The target was a DUF192 domain-containing protein from Haladaptatus: MHVVHRRDGEERTLVAHVEPVDSLRSRVEGLVRLAVRDDYGLVFEFGSVGDRRASTVATPLALDVVWTENGEVTNVARLPRWTGTARGTGDRVFEFSGGVVRNVRPGDELVTSQAQSSRSTE

The starting binder was this nanobody: QVQLVESGGGLVQPGGSLRLSCAASGRVFSSSSLYALAWFRQAPGQGLEAVAYIVTRTGKTYYADSVKGRFTISRDNSKNTLYLQMNSLRAEDTAVYYCAAIYFSNSGRSYWGQGTLVTVSS

Predicted starting complex, target first:
């Protein structure tokens, strides 16, 4: 699954690979991948719109965080490693390594789509 | 079918050393889809923390700041075994240690061991 950033009718791939987080283990597996890649992201899917907190308090990585409501970006935050917290309203929260989403702003769209890779590994 | 089994945990005094081993069954270490081999830990009442990992394609190693200079991750592919040498142990290192084989794939799955307990206490 990849993430496309959309603004004013223009689209570009933001990251080539995004994976949902559905457990504590998938969270930490994702952090390992984030630590060494800039083409990778995590998504938390909540099923309803609500107030969503993101934190790096126990995380050795700086993270870029994007909240979306029905695909529309509602907030963007850059969290320093260890000490960052932020909140946003949404039904999805995306996490990327620091610096990946510099051009993403509230009102933009992040769209996920299925992608099939012809490559078996990275 | 794939199993990872940790061993080498136990009770040790502060300043002591332990070597953890993680034996893999099957063809875990030779898989082209394997992204990283990792040690995670979970202290009582805490979340999972990445301790150290090896990115399999490059051989690069990564360490949590709290263990740098004290812990060494290594592997022996001929024995299908991952190691964690832990020196200068501290009470804060007390945790269940898990090895994991982290795959990169849109549909891949990662494997985790059952864990081995390390207790650092005087």
């Amino acid at each position: 699954m990849h993430v496309v950033h959309r603004r004013d009718g223009e689209e570009r791939t933001l990251v080539a690979h995004v994976e949902p987080v559905d457990s504590l283990r998938s969270r930490v597996e994702g952090l390992v991948r984030l630590a060494v890649r800039d083409d990778y992201g995590l998504v938390f899917e909540f099923g309803s719109v609500g107030d969503r907190r993101a934190s790096t308090v126990a995380t050795p990585l700086a993270l870029d965080v994007v909240w979306t409501e029905n695909g529309e970006v509602t907030n963007v935050a850059r969290l320093p490693r260890w000490t960052g917290t932020a909140r946003g309203t949404g039904d999805r929260v995306f996490e990327f390594s620091g610096g990946v989403v510099r051009n993403v702003r509230p009102g933009d769209e992040l769209v996920t789509s299925q992608a099939q890779s012809s490559r078996s590994t990275e | 079918q794939v199993q990872l089994v940790e061993s080498g945990g136990g009770l040790v005094q502060p300043g002591g050393s332990l070597r953890l081993s993680c034996a893999a069954s099957g063809r875990v270490f030779s898989s082209s889809s394997l992204y990283a081999l990792a040690w995670f830990r979970q202290a009582p009442g805490q979340g999972l923390e990445a301790v150290a990992y090896i990115v399999t394609r490059t051989g690069k190693t990564y360490y949590a700041d709290s263990v740098k200079g004290r812990f060494t991750i290594s592997r022996d592919n001929s024995k299908n075994t991952l190691y964690l040498q832990m020196n200068s142990l501290r009470a804060e290192d007390t945790a269940v240690y898990y090895c994991a084989a982290i795959y990169f794939s849109n549909s891949g799955r990662s494997y985790w061991g059952q864990g081995t307990l390390v207790t650092v206490s005087s």

Every structure and outcome here was computed, with no binding measurement behind it.

The first candidate carried S32R and S105G, numbered sequentially along the nanobody. So here's the deal: it was predicted to bind far worse than the start, which remained the incumbent. Ser32 in CDR1 had no steady partner, and Ser105 in CDR3 only grazed the target's Glu19, so the contacts didn't explain the drop.

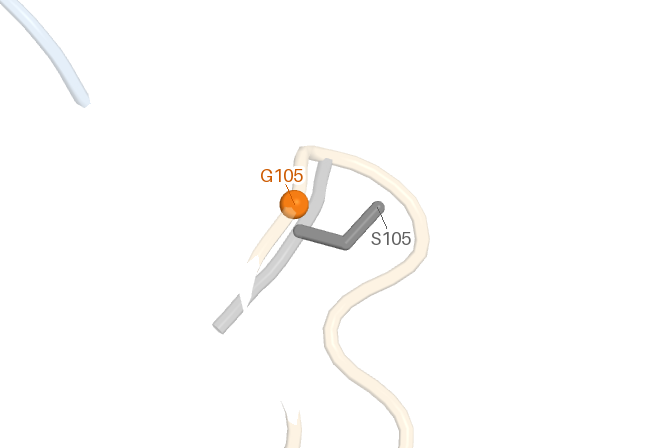
S105G on the earlier pose, with the old side chain gray, the new orange, and no target residue (otherwise blue) near enough to draw. The close-ups each come from a single predicted structure, whose polar contacts are dashed; only those that persist from model to model count as bonds in the text.

Y35W with N106H was set against the incumbent, and its predicted binding was far inferior. The binder's Tyr35 had rested against target Arg33, Val36 and Arg37, while its Asn106 made only glancing contacts. Tryptophan may have been too bulky, but the complex couldn't be modelled reliably.

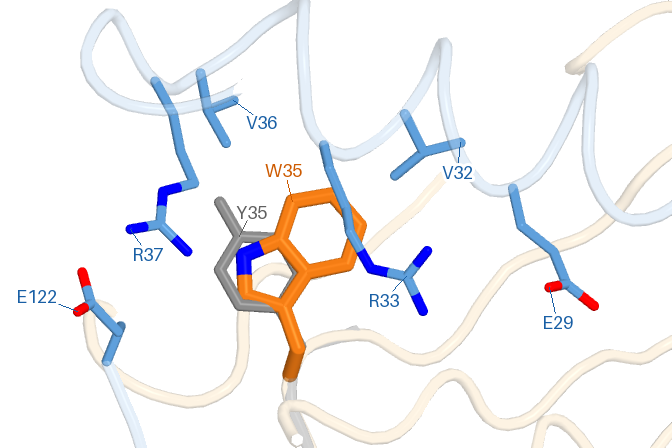
Y35W on the earlier pose, near target Arg33, Val36 and Arg37.

Built from the incumbent, Y53T with F104L was much the weaker binder by prediction. It removed rings that had touched target Val32 (from CDR2) and His17 and Tyr40 (from CDR3). Either loss could have mattered.

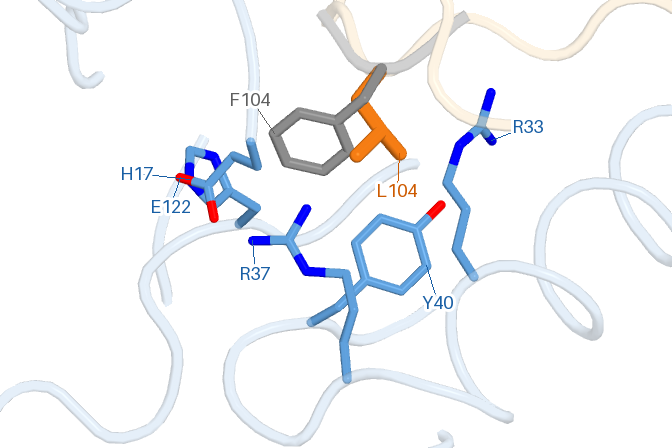
F104L on the earlier pose, near target His17 and Tyr40.

Next came V55W with R57N, expected to bind far worse. In CDR2, Val55 had leaned on target Val36, while Arg57 had no lasting contact. A large indole plausibly crowded that valine pairing.

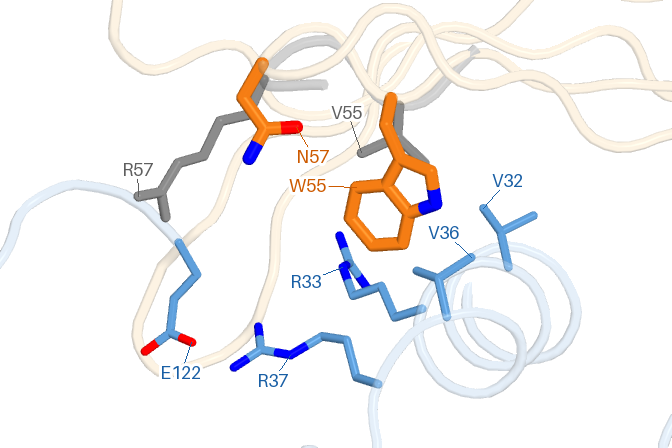
V55W and R57N on the earlier pose, near target Val36 and Arg37.

Against the incumbent, Y62I with S110R was computed to be far inferior. The binder's Tyr62 had met target Val36, and its Ser110 had brushed target Glu29 and Arg33. A long cationic side chain might have sat badly beside that arginine, though losing the ring was another possible cause.

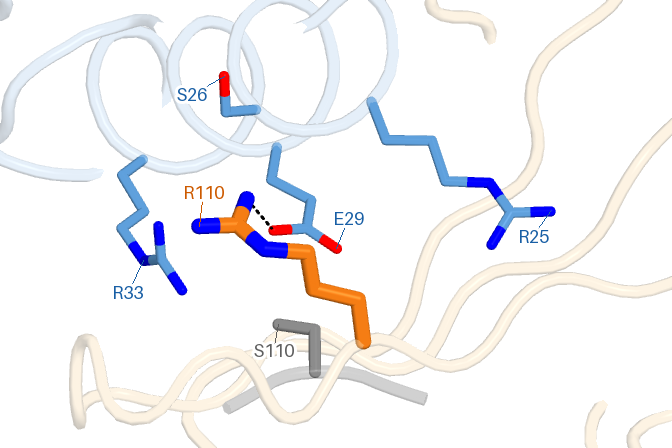
S110R near target Glu29 and Arg33.

G108P alone gave a weaker predicted binder. Gly108 in CDR3 had no steady target contact, so any cost presumably came from proline restricting the backbone in this version of the loop.

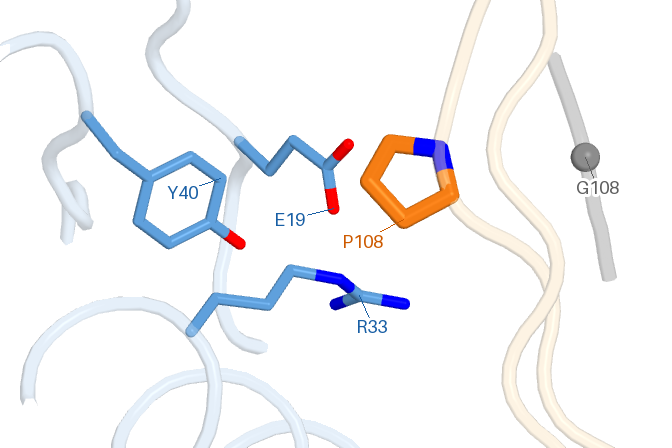
G108P on the earlier pose, near target Glu19, Arg33 and Tyr40.

As for S32Y with F104L, it was predicted to bind worse. The binder's Ser32 had no regular contact to lose, whereas its Phe104 had lain against target His17 and Tyr40. Without a dependable model of the complex, neither mutation could be singled out.

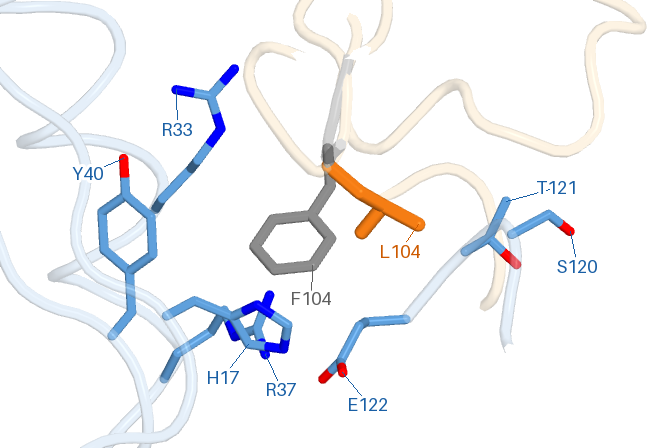
F104L on the earlier pose, near target His17, Arg37 and Tyr40.

Y35V was compared with the incumbent, and its predicted binding was superior. Where tyrosine had reached from CDR1 across target Arg33, Val36 and Arg37, valine only skimmed Val36. The binder's Tyr62 lost its contact with that residue too. So added contact didn't explain the gain; perhaps a smaller side chain let the neighboring loops settle. This candidate became the incumbent.

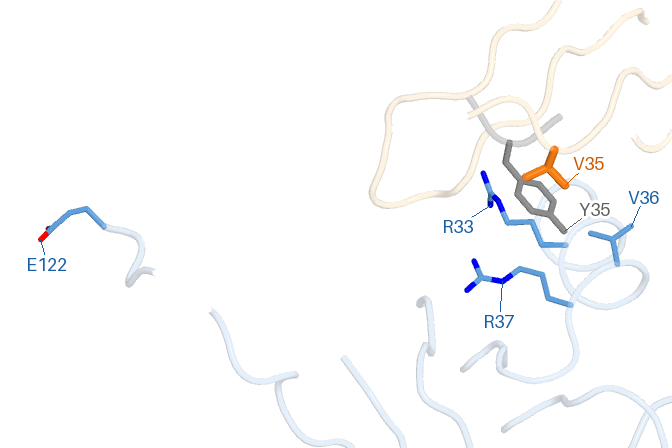
Y35V near target Arg33, Val36 and Arg37.

Built on that design, I102Q with S105E was much the weaker binder in the calculation. In CDR3, Ile102 had nestled against target Val32 and Arg33, and Ser105 had been hydrogen bonding to target Glu19. Glutamine put a polar group into a hydrophobic contact, and glutamate risked repelling Glu19.

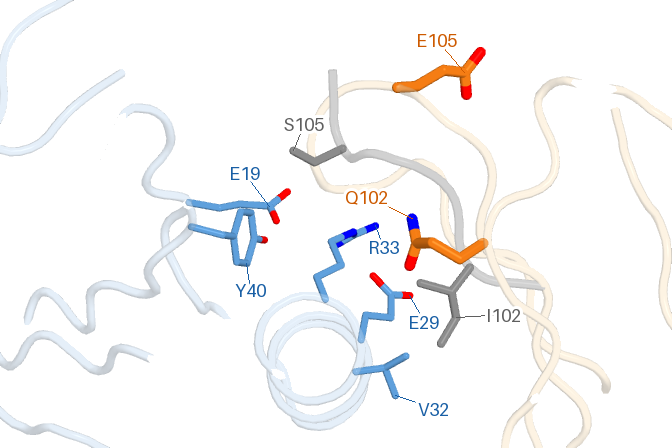
I102Q and S105E on the earlier pose, near target Glu19, Val32 and Arg33.

Then came I102R with S110G, predicted to bind far worse. A positive charge replaced the isoleucine beside target Arg33, and glycine removed the hydroxyl of the binder's Ser110, which had hydrogen bonded to that same arginine. Both changes could have disturbed its surroundings.

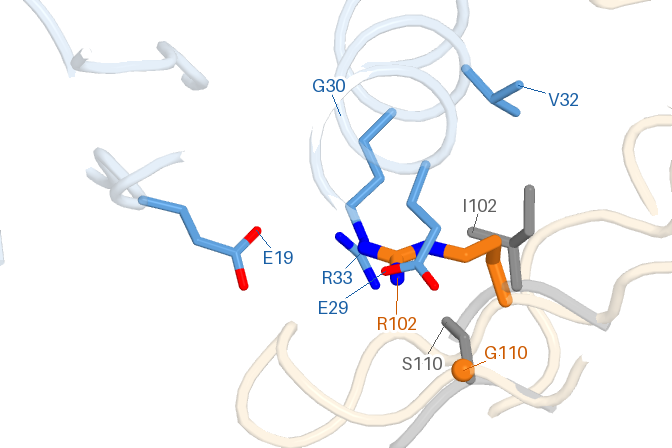
I102R and S110G on the earlier pose, near target Glu29, Val32 and Arg33.

Set beside the incumbent, Y53D with Y103W showed far inferior modelled binding. The binder's Tyr53 had covered target Val32, an unlikely partner for a charged aspartate. Its Tyr103 had bonded to target Arg33 through the backbone, which tryptophan might have shifted indirectly.

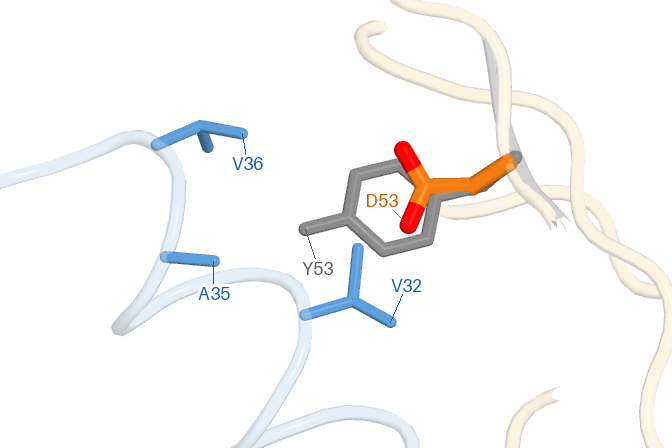
Y53D on the earlier pose, near target Val32, Ala35 and Val36.

F104V and G108P together made the stronger predicted binder, and both were carried forward. At binder position 104, packing against target Arg37 gave way to a backbone hydrogen bond with it. Pro108 had no steady contact, but elsewhere in CDR3, Ser105 gained a backbone bond to target Arg33, and Asn106 gained one to target Glu19, along with packing. That suggested a rearranged loop. Proline had hurt when tried alone, so its effect may have depended on what occupied positions 35 and 104.

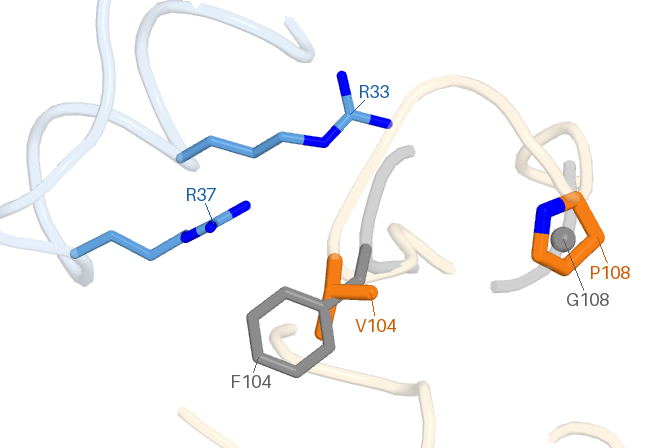
F104V and G108P with target Arg33 and Arg37.

Here's how S105T with S110Y fared: it was expected to bind far worse. Both binder serines had hydrogen bonded to target Arg33, Ser105 through the backbone. The replacements kept hydroxyl groups, so branching or bulk seemed the likelier problem.

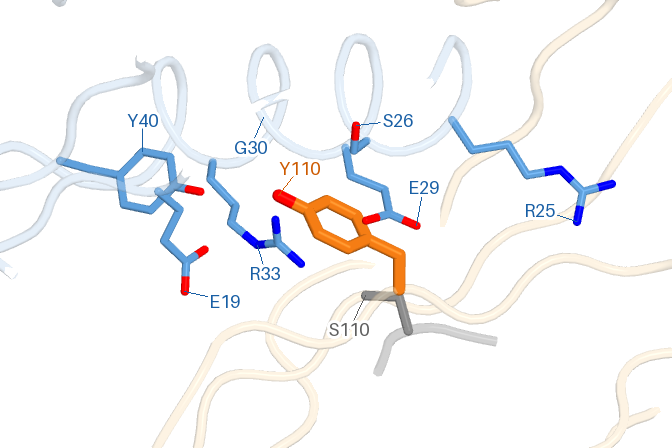
S110Y on the earlier pose, near target Glu29 and Arg33.

Y103V with N106D faced the incumbent, and its computed binding was far inferior. The binder's Asn106 had hydrogen bonded to target Glu19 and Arg33, and aspartate would have brought a negative charge near that glutamate. Valine at binder position 103 might also have strained the backbone bond to Arg33.

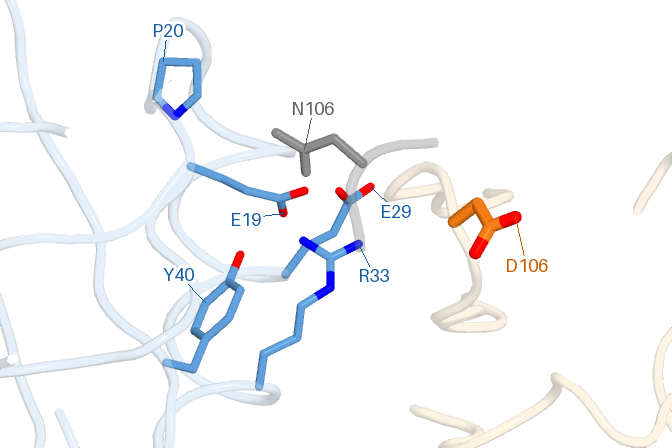
N106D on the earlier pose, near target Glu19 and Arg33.

Adding V35F and S105T produced a much weaker predicted binder. The binder's Val35 had by then settled against target Val36, and phenylalanine restored a ring there. That fitted a preference for a small residue, although threonine could also have upset the backbone bond from position 105 to target Arg33.

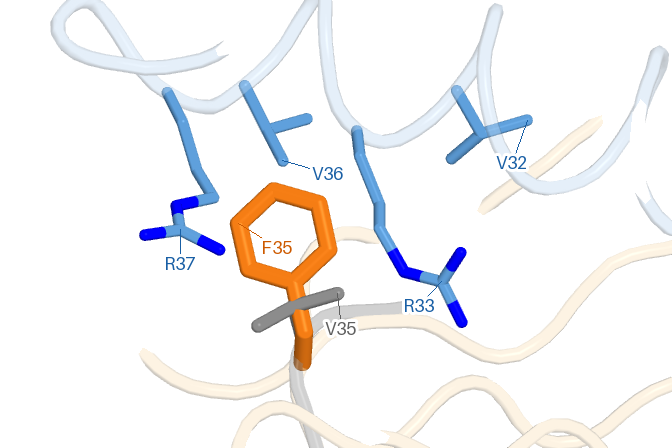
V35F on the earlier pose, near target Arg33, Val36 and Arg37.

With V55L and Y62T, the prediction was far worse binding. In CDR2, Val55 had touched target Val36, and Tyr62 had come to lie against target Pro60. Leucine might have overfilled one contact, or threonine fallen short of the other.

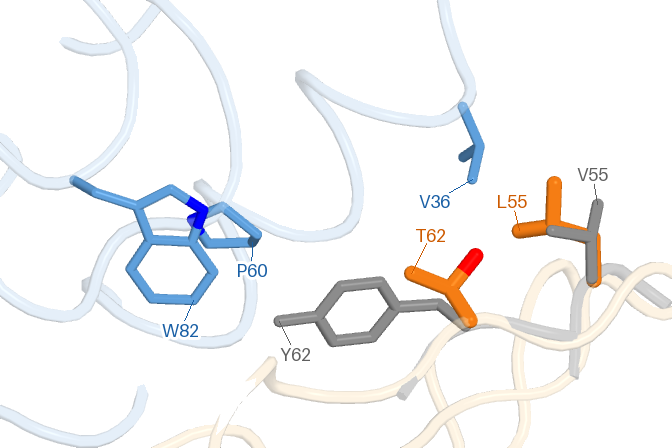
V55L and Y62T on the earlier pose, near target Val36, Pro60 and Trp82.

V55W with N106H was weighed against the incumbent, and its predicted binding was far inferior. Tryptophan again added bulk opposite target Val36, while histidine replaced the asparagine linking target Glu19 and Arg33. Crowding and lost hydrogen bonds were both plausible, but no trustworthy complex emerged.

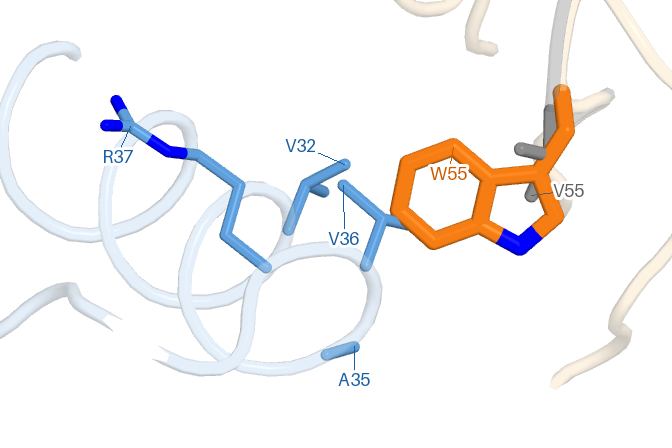
V55W on the earlier pose, near target Ala35 and Val36.

Built from the incumbent, L34N with V104L was the stronger binder by prediction, and it took over. The binder's Leu104 kept the backbone bond to target Arg37 and added hydrophobic contact with Val36, while position 34 in CDR1 had no steady contact before or after. Target Val36 also gained the binder's Tyr53 as a partner and lost its Val35. In CDR3, Ser105 switched its backbone bond from target Arg33 to Arg37, and Asn106 traded its backbone bond to target Glu19 for a hydrogen bond to His17. Leucine's reach offered one explanation, but the mutations weren't separated, and Leu104 had appeared in two earlier losing candidates.

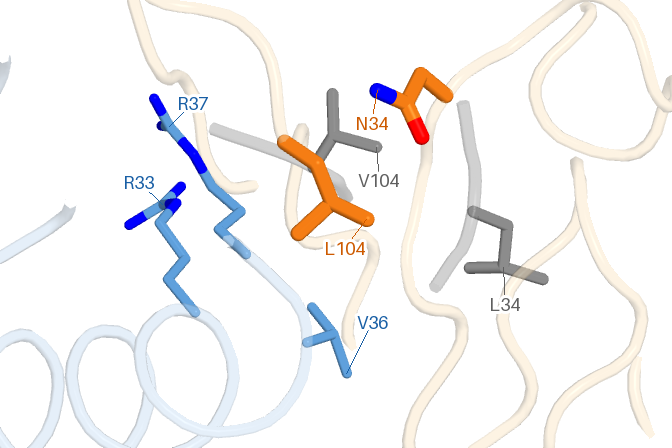
V104L and L34N with target Arg33, Val36 and Arg37.

That candidate was the best overall, differing from the start by L34N, Y35V, F104L and G108P. It was predicted to bind far better than the start, with moderate confidence in the modelled interface. Its sequence was: QVQLVESGGGLVQPGGSLRLSCAASGRVFSSSSNVALAWFRQAPGQGLEAVAYIVTRTGKTYYADSVKGRFTISRDNSKNTLYLQMNSLRAEDTAVYYCAAIYLSNSPRSYWGQGTLVTVSS

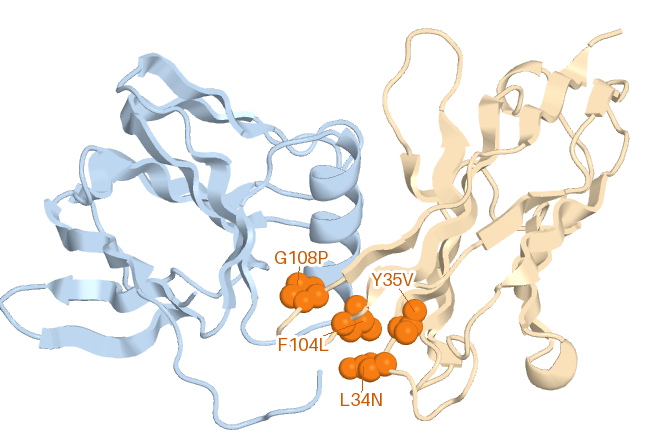
The final complex, with the target pale blue, the binder pale orange, and side chains differing from the start as orange spheres.

So what did this target want? The predictions favored hydrophobic cover for its helical Leu24, Val28, Val32 and Val36. The binder supplied that through framework Phe40, Leu48 and Trp112, CDR2 Tyr53 and Val55, and CDR3 Ile102 and Leu104. Its Tyr62 met target Pro60, and its Asp65 formed a salt bridge with target Arg81, though the framework was never varied.

They also favored a CDR3 whose backbone could hydrogen bond to target Arg33 and Arg37, with small polar residues at 105, 106 and 110, and Pro108 ending up against target Glu19. The cleanest preference was valine over tyrosine at binder position 35. They disfavored rings there, extra bulk at 55 or 110, polar or charged replacements at 53 or 102, and acids near target Glu19, with the caution that most of those mutations were tried only in pairs.